Target, an antibiotic biosynthesis monooxygenase from a Polyangiaceae bacterium: MIEIQVVAKFAIKDGNLDEFKRVANEAMAIVREKEAGTLAYDWYFDDENTTCVVIQRYSSPAALLHHIRHVSGHLAELSKLASRSIEVYGIIPPELAEIIAPFGAKIFVPQLWLERQAV

Starting binder, a nanobody: DVQLVESGGGSVQAGGSLRLSCAASGRSISTFWVAWFRQAPGKEREFVVAILPKYDLPSYADSVKGRFTISVDNAKDTVYLQMNSLKPEDTAVYYCAAFDLDSTSPSGYEYWGLGTQVTVSS

The predicted pose of the binder on its target:
């Protein structure tokens, strides 16, 4: 099991919504253009536009690493616009764990999962 | 070729201060994500603090937040770690590491210094 899932939750600071959305759209454009290994990059806002949840899926640890390299500046901008929490799901090699440590990411390893019959 | 050189380590009493430096050569420090790690004897290496020098954006481990301050001098390609209110549990070898933002490598931090010893006595 080599796929990595990431859930990022942002509490957007008062007055920052428009800039937050601008940065989000720039990051999405990079993912679409450059990141075949980013399999999901889905941004959800609550009704009041105060909380944003980003649901992400990467084909491998390397794919997540490439994403971080591409959007490190956007992540920096987002961290100024919102407080955040990051959860990472999968088997994380030590070198990737060191890269994601600055984000304060909580790492969850797989124990049980549903596998459907091939169709 | 990129090299990182740490300096400023030493021995201090608990409550004291030290300032570490990490000087980069070969490329501009702004092309990297720079972090300090530390490793005490018999323990795994642990994250201390990171900075994106281009954006002056630091991130601190909870154990050092409020006591340590990272800063950058882009003109000198040098990152500084000001360590205040030092405790015996801060005793470790401190390593500077750089993650190359321009790389296509699947590896993590590509460049590491040799480390500088910090010893805090009670």
């Amino acid at each position: 099991m080599i796929e990595i899932q990431v859930v990022a939750k942002f509490a957007i600071k008062d007055g920052n919504l428009d800039e937050f959305k601008r940065v989000a759209n720039e990051a999405m454009a990079i993912v679409r253009e450059k990141e075949a290994g980013t399999l999901a990059y889905d941004w959800y806002f609550d009704d009041e536009n105060t909380t944003c949840v980003v649901i992400q899926r990467y084909s491998s640890p390397a794919a997540l690493l490439h994403h971080i390299r591409h959007v490190s500046g956007h992540l920096a901008e987002l961290s100024k616009l919102a407080s955040r929490s990051i959860e990472v799901y999968g088997i994380i090699p030590p070198e990737l764990a060191e890269i994601i440590a600055p984000f304060g990411a909580k790492i969850f390893v797989p124990q049980l999962w549903l596998e459907r019959q091939a169709v | 070729d990129v090299q990182l050189v740490e300096s400023g380590g030493g021995s201090v009493q608990a409550g004291g201060s030290l300032r570490l430096s990490c000087a980069a050569s070969g490329r501009s420090i702004s092309t990297f994500w720079v972090a300090w790690f530390r490793q005490a004897p018999g323990k795994e290496r642990e994250f201390v603090v990171a900075i994106l020098p281009k954006y002056d954006l630091p991130s601190y481990a909870d154990s050092v937040k409020g006591r340590f301050t990272i800063s950058v001098d882009n003109a000198k390609d040098t990152v500084y770690l000001q360590m205040n209110s030092l405790k015996p549990e801060d005793t470790a070898v401190y390593y500077c590491a750089a993650f190359d933002l321009d790389s296509t490598s699947p590896s993590g931090y590509e460049y590491w210094g040799l480390g500088t010893q910090v010893t805090v006595s009670s």

The site is a largely helical face of the target, taking in residues from Ala62 to Lys80 and from Glu95 to Phe103. The binder meets it with its three CDR loops and part of its framework. Residues are numbered sequentially along each chain, with no antibody scheme.

All structures and binding effects here come from computer prediction, not laboratory measurement. Each step mutates the baseline, the best design so far, and is compared with it.

## Step 1: S103P

What would you expect from S103P in the binder's CDR3?

Expect much weaker predicted binding. Ser103 only grazes the target's Arg69, yet with proline the complex cannot be modelled reliably. Proline restricts the backbone and removes a hydroxyl, either of which may disturb the loop. The baseline stays.

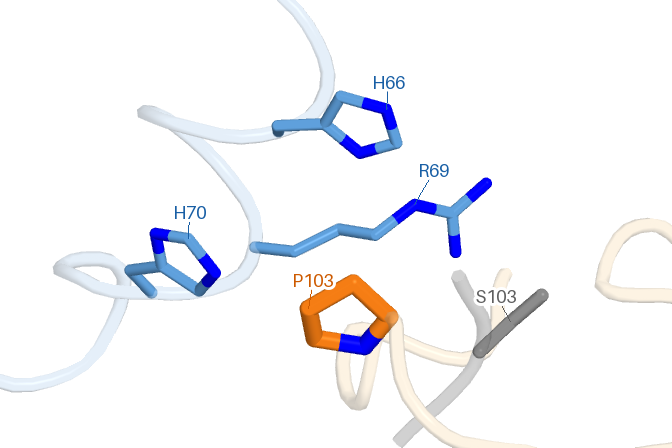
S103P laid onto the baseline's pose near His66, Arg69 and His70, with the old side chain gray, the new one orange and target residues blue. Throughout, dashed lines are the polar contacts of just the one model drawn; the text counts only contacts that most of the models share.

## Step 2: Y109D

Is binding tighter, looser or the same with Y109D in CDR3?

Far looser, by prediction. Tyr109 rests against the target's Glu98 and Ile99, while the aspartate variant finds no dependable placement. Losing the ring and putting a negative charge near Glu98 could both hurt. Tyrosine is kept.

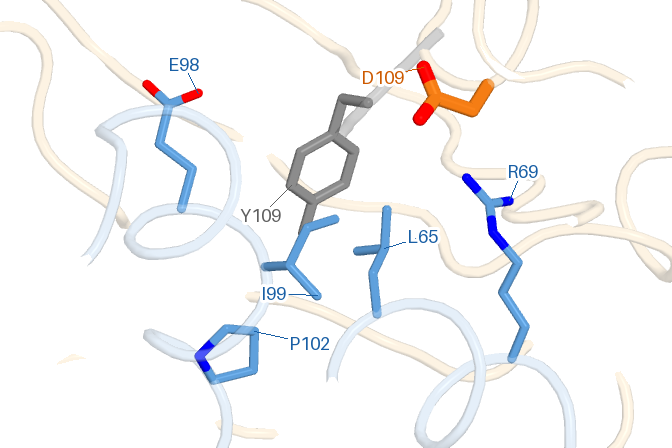
Y109D overlaid on the baseline's pose, with the target's Leu65, Arg69, Glu98, Ile99 and Pro102.

## Step 3: S103I

How does S103I affect affinity?

Predicted affinity falls sharply. Serine's slight touch on the target's Arg69 gives way to an uncertain binding arrangement. Since proline also fares badly, the loop may need a small, polar residue here. Serine remains.

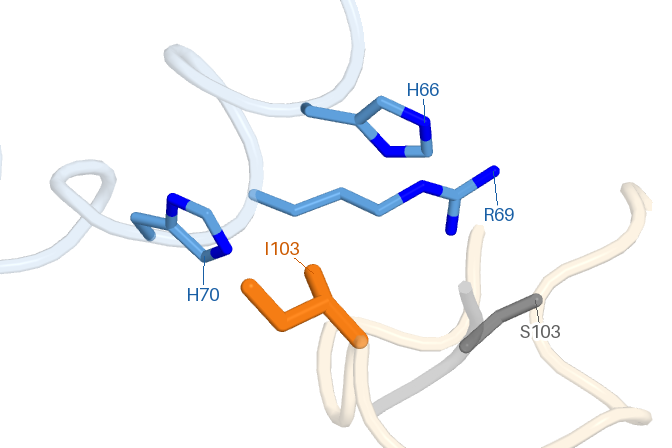
S103I overlaid on the baseline's pose, near the target's His66, Arg69 and His70.

## Step 4: F99M

How does binding shift, if at all, with F99M in CDR3?

It shifts downward in the model. Phenylalanine and methionine both lie against the target's Leu65, Arg69 and Ile99, so the contacts alone do not explain the drop. A flat, rigid ring probably fills this space better than a flexible chain. Phe99 stays.

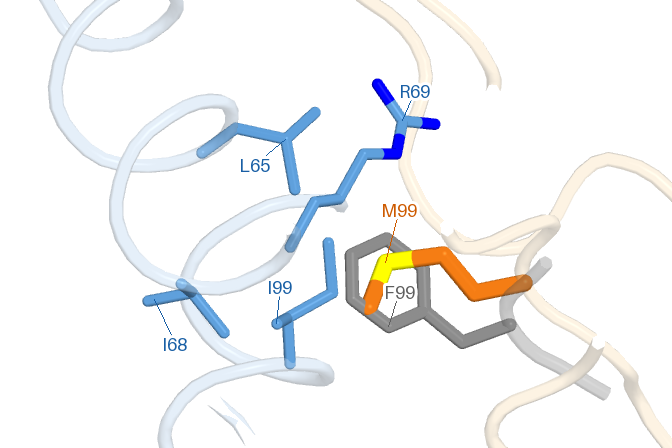
F99M among the target's Leu65, Ile68, Arg69 and Ile99.

## Step 5: G108L

If you tried G108L in CDR3, what would you anticipate?

A steep decline in predicted binding. Gly108 skims the target's Leu65, Arg69, Glu95 and Ile99, and with leucine the binder's position becomes doubtful. There may be no room for a side chain, even a hydrophobic one beside hydrophobic neighbours. Glycine is retained.

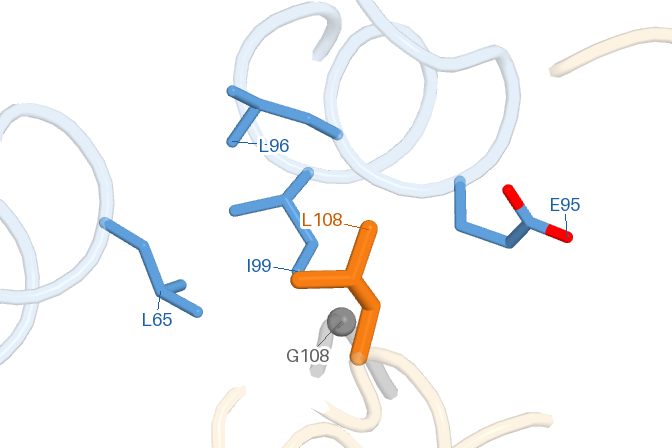
G108L beside the target's Leu65, Glu95, Leu96 and Ile99.

## Step 6: Y109S

What would you expect from Y109S?

Expect far weaker computed binding. Serine has a hydroxyl but lacks the ring that covers the target's Glu98 and Ile99, and no trustworthy complex emerges. Because serine is neutral, charge alone is unlikely to explain the earlier aspartate result. The baseline holds.

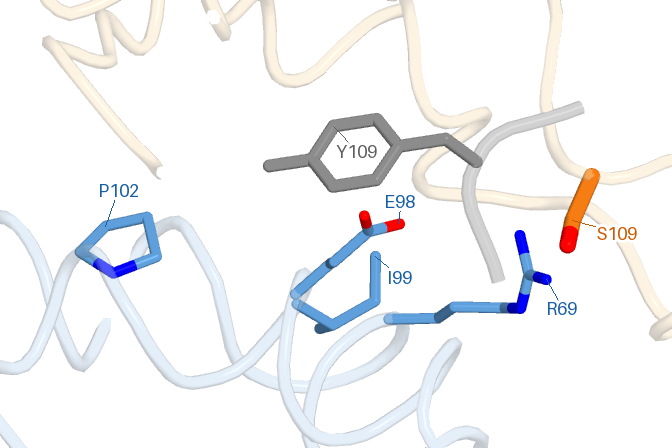
Y109S overlaid on the baseline's pose, with the target's Arg69, Glu98, Ile99 and Pro102.

## Step 7: Y109R

What is your verdict on Y109R: tighter, looser or the same?

Much looser, as modelled. Arginine could in principle pair with the target's Glu98, but tyrosine's contacts with Glu98 and Ile99 give way to an unsettled complex. Length and complementary charge apparently cannot replace the aromatic ring. Tyr109 stays.

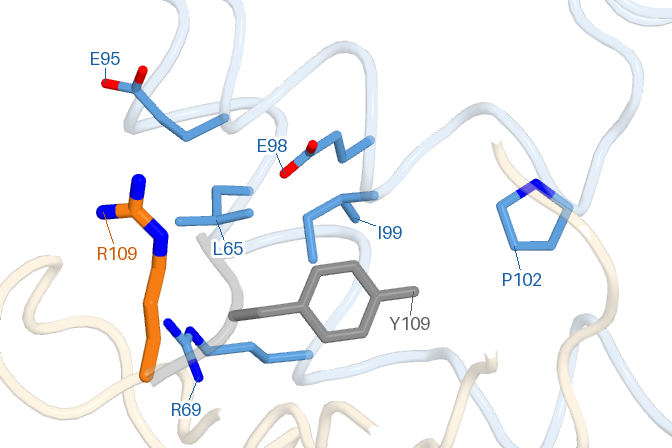
Y109R overlaid on the baseline's pose, with the target's Leu65, Arg69, Glu95, Glu98, Ile99 and Pro102.

## Step 8: T104V

What does T104V in CDR3 do to affinity?

It has no discernible predicted effect. Threonine and valine have similar shapes, and each only brushes the target's His66. The hydroxyl seems to contribute little at this edge of the interface. With nothing gained, threonine is kept.

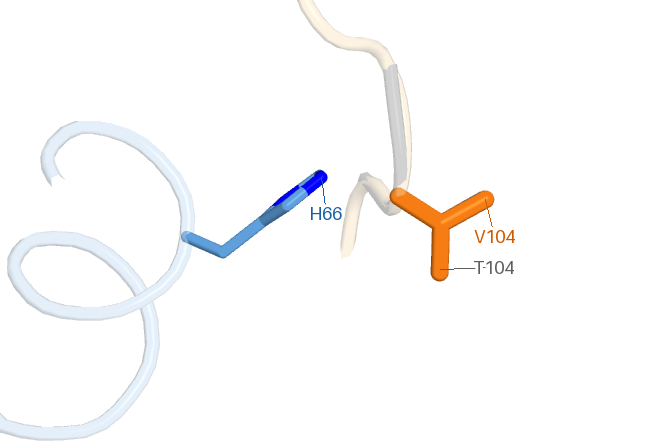
T104V next to the target's His66.

## Step 9: G108K

Which way, if any, does binding move with G108K?

Far downward, the model predicts. The target's Glu95, one of glycine's light contacts, might offer lysine a salt bridge, but the variant cannot be placed with any certainty. As with leucine, crowding or a distorted loop is a plausible cause. Glycine stays.

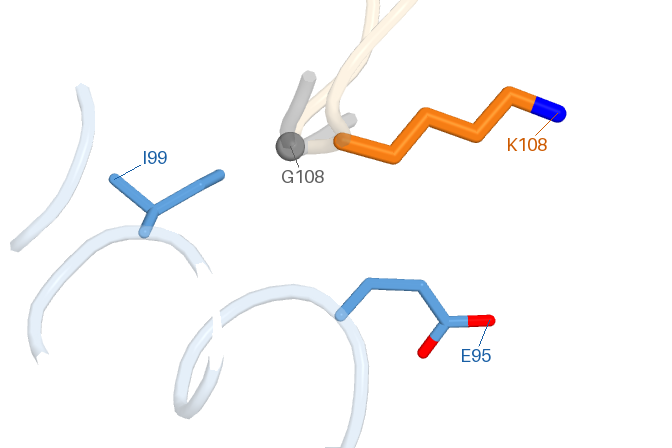
G108K near the target's Glu95 and Ile99.

## Step 10: P106T

What outcome would you anticipate for P106T in CDR3?

An improvement in predicted binding. Pro106 makes only glancing contact with the target's Ala62 and Leu65, whereas threonine settles against Ala62. Freeing the backbone from proline's ring may let this compact side chain sit closer to the helix. P106T joins the baseline.

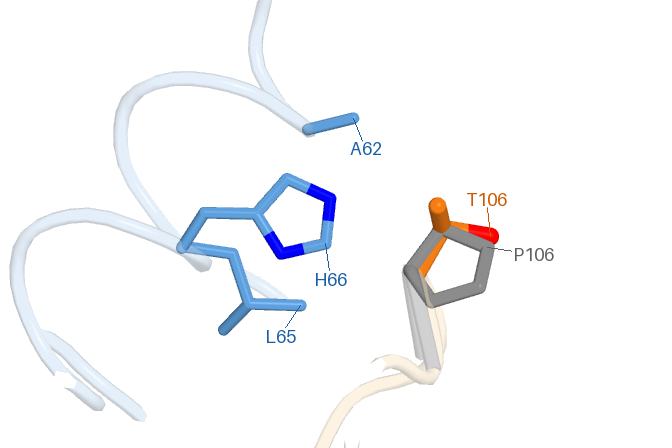
P106T with the target's Ala62, Leu65 and His66.

## Step 11: W33M

What would you expect if W33M were applied in CDR1?

Expect stronger binding in the model. Trp33 touches the target's Ile68, Pro102 and Phe103, and methionine keeps only the last two. Elsewhere, the binder's Ser103 now presses against the target's Arg69, while the binder's Leu101 loses contact with Ser72. A slimmer hydrophobic side chain may let the loops seat better, though the contacts do not settle the cause. W33M is carried forward alongside P106T.

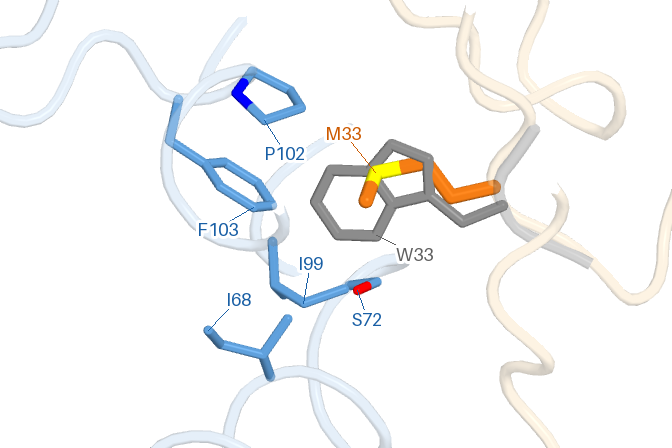
W33M with the target's Ile68, Ser72, Ile99, Pro102 and Phe103.

## Step 12: T106Y

Does T106Y make binding tighter, looser or the same?

Looser, by prediction. Tyrosine keeps threonine's contact with the target's Ala62 and also reaches His66, lying against it and forming a hydrogen bond. These additions do not explain the decline; perhaps the bulky ring strains the loop. Thr106 remains.

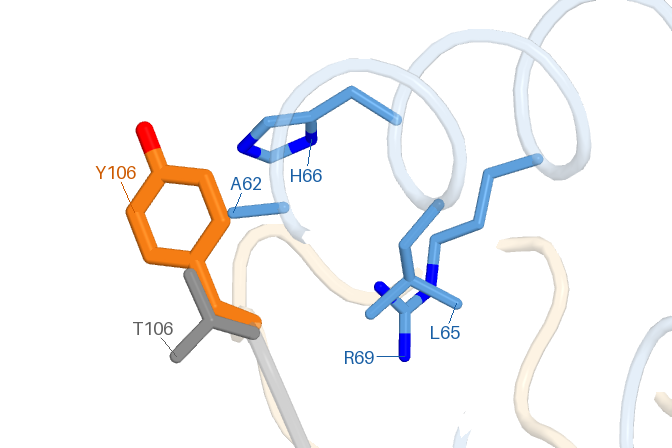
T106Y with the target's Ala62, Leu65, His66 and Arg69.

## Step 13: F99K

How would you judge the effect of F99K on affinity?

Computed affinity decreases greatly. Phe99 nestles among the target's Leu65, Arg69 and Ile99, but lysine yields no credible complex. It would bring a positive charge into a mostly hydrophobic patch beside Arg69, which may be why it costs more than methionine. Phenylalanine is kept.

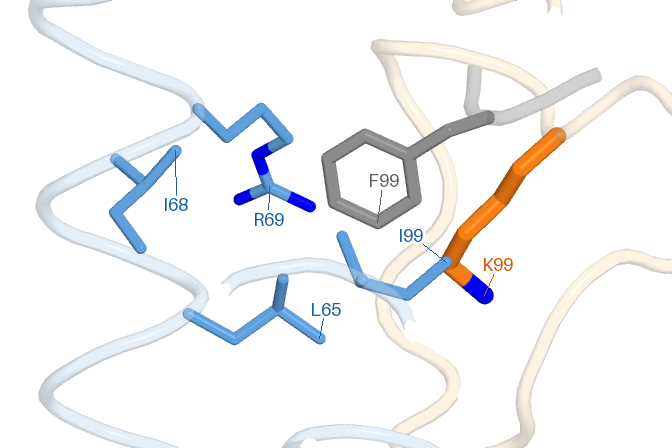
F99K among the target's Leu65, Ile68, Arg69 and Ile99.

## Step 14: G108I

Can you tell how binding shifts, if at all, with G108I?

It is predicted to shift far downward. Glycine's close approach to the target's Leu65, Arg69, Glu95 and Ile99 again gives way to an unreliable model. With leucine, lysine and isoleucine alike in outcome, the position probably needs glycine's small size or backbone freedom. The baseline is unchanged.

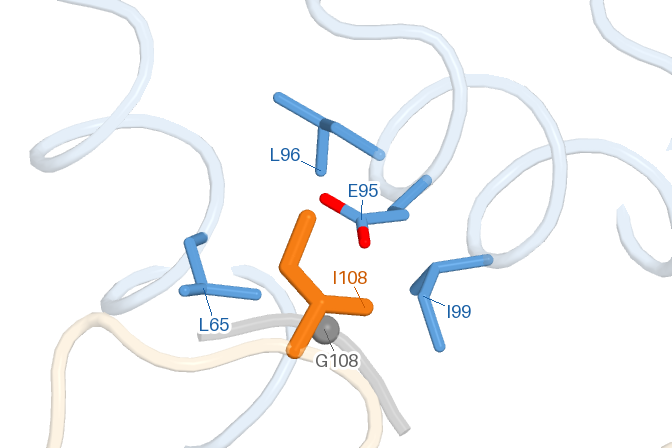
G108I beside the target's Leu65, Glu95, Leu96 and Ile99.

## Step 15: Y109F

If you tried Y109F, what outcome would you anticipate?

Essentially no change in predicted binding. In the current baseline, Tyr109 also hydrogen-bonds to the backbone of the target's Glu98. Phenylalanine loses that bond but still covers Glu98 and Ile99, while the binder's Met33 gains contact with Ile99 and its Trp112 with Glu98. Set against aspartate, serine and arginine, this suggests that the ring matters far more than the hydroxyl. Tyrosine stays.

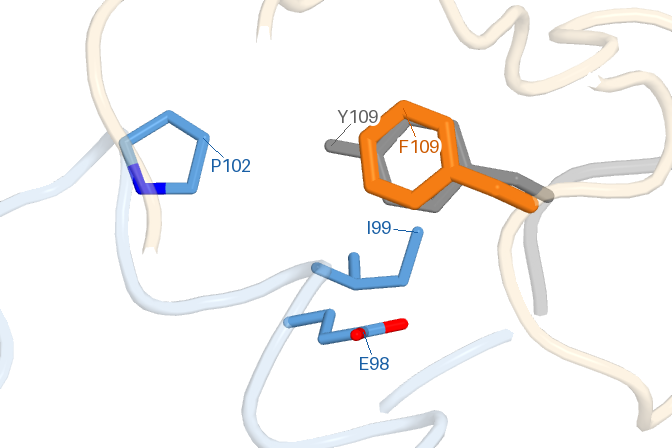
Y109F with the target's Glu98, Ile99 and Pro102.

## Step 16: S107A

What would you expect from S107A in CDR3?

Expect much weaker modelled binding. The backbone of Ser107 hydrogen-bonds to the target's Arg69, whereas alanine makes no lasting contact, and the binder's Ser103 loses its contact with Arg69 too. Alanine has the same backbone atoms, so serine's hydroxyl probably acts indirectly by holding the loop in shape. Serine is retained.

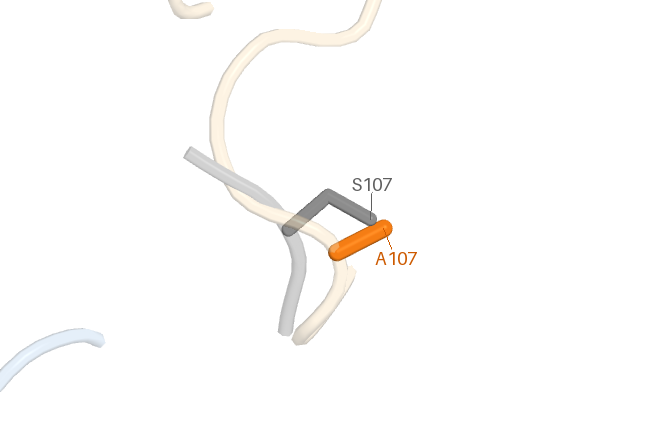
S107A, with no target residue close enough to be drawn.

## Step 17: L57D

What is your verdict on L57D in CDR2: tighter, looser or the same?

Tighter, by prediction. Leucine leans on the target's Ala76; aspartate keeps that contact and adds a hydrogen bond to Ser79. The binder's Leu52 also regains a contact with the target's Ser72 that the starting design had. The carboxylate likely suits this spot because it can accept a bond from the nearby serine. L57D enters the baseline.

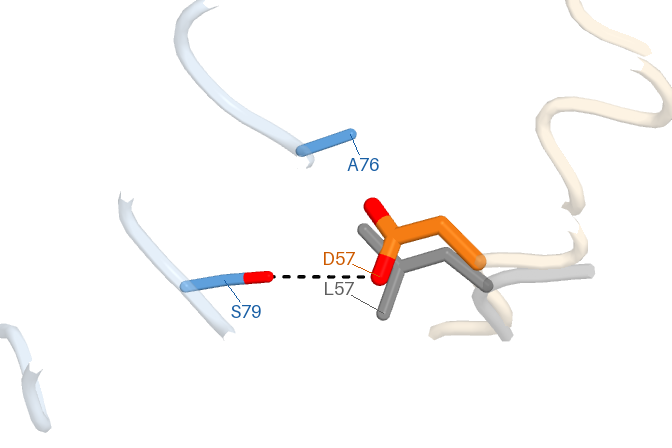
L57D with the target's Ala76 and Ser79.

## Step 18: T104D

What effect does T104D have on affinity?

The prediction shows no discernible effect. Aspartate, like threonine, only grazes the target's His66. Since hydrophobic valine is also neutral in effect, this side chain probably sits largely outside the interface. Threonine remains.

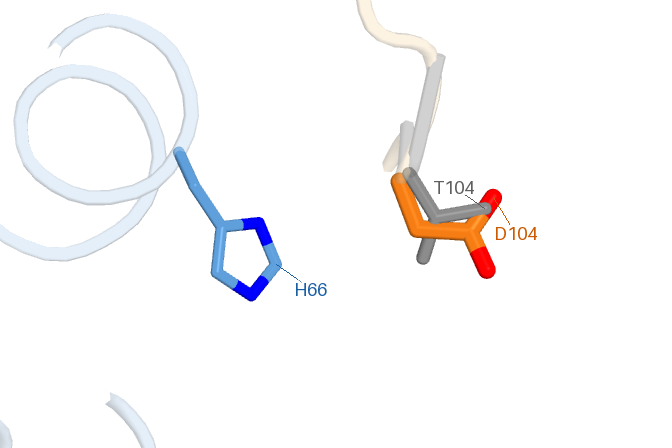
T104D next to the target's His66.

## The overall result

The best design carries W33M+L57D+P106T and is predicted to bind far better than the starting nanobody, with a confidently modelled interface.

Its sequence: DVQLVESGGGSVQAGGSLRLSCAASGRSISTFMVAWFRQAPGKEREFVVAILPKYDDPSYADSVKGRFTISVDNAKDTVYLQMNSLKPEDTAVYYCAAFDLDSTSTSGYEYWGLGTQVTVSS

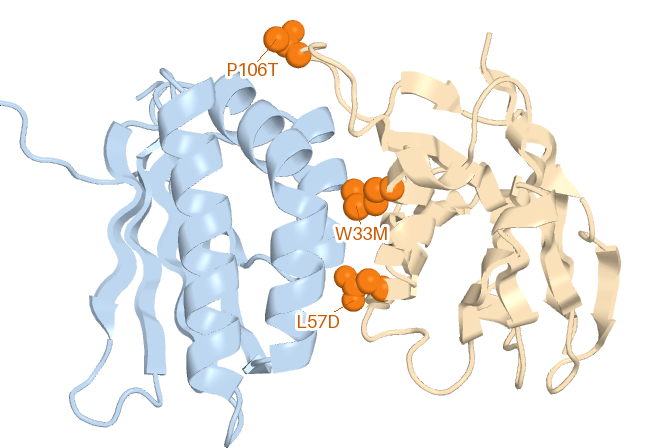
The whole final complex, with the target pale blue, the binder pale orange and the side chains that differ from the start as orange spheres.

## What this target wants

The predictions favor a CDR3 shaped around the target's Arg69, which hydrogen-bonds to the backbones of the binder's Asp100, Ser105 and Ser107 and forms a salt bridge with Glu110. They favor keeping Ser103, Ser107 and Gly108, which seem to preserve that fit despite their small size. They also favor two aromatic side chains on the binder: Phe99 against the target's Leu65, Arg69 and Ile99, and tyrosine or phenylalanine at 109 against Glu98 and Ile99.

Around this core, the modelled gains come from modestly sized residues: Thr106 against the target's Ala62, Met33 against Pro102, and Asp57 bonding to Ser79. Binder position 104 tolerates both valine and aspartate. The salt bridge from the binder's Arg45 to the target's Glu98 and the contacts of the binder's Phe47, Ala50 and Ser59 with Pro102 are present from the start and in the final model, but no step tests them.

The predictions argue against nonaromatic replacements at binder positions 99 and 109, proline or isoleucine at 103, tyrosine at 106, alanine at 107 and large side chains at 108, even where the change seems to offer a salt bridge or an extra hydrogen bond.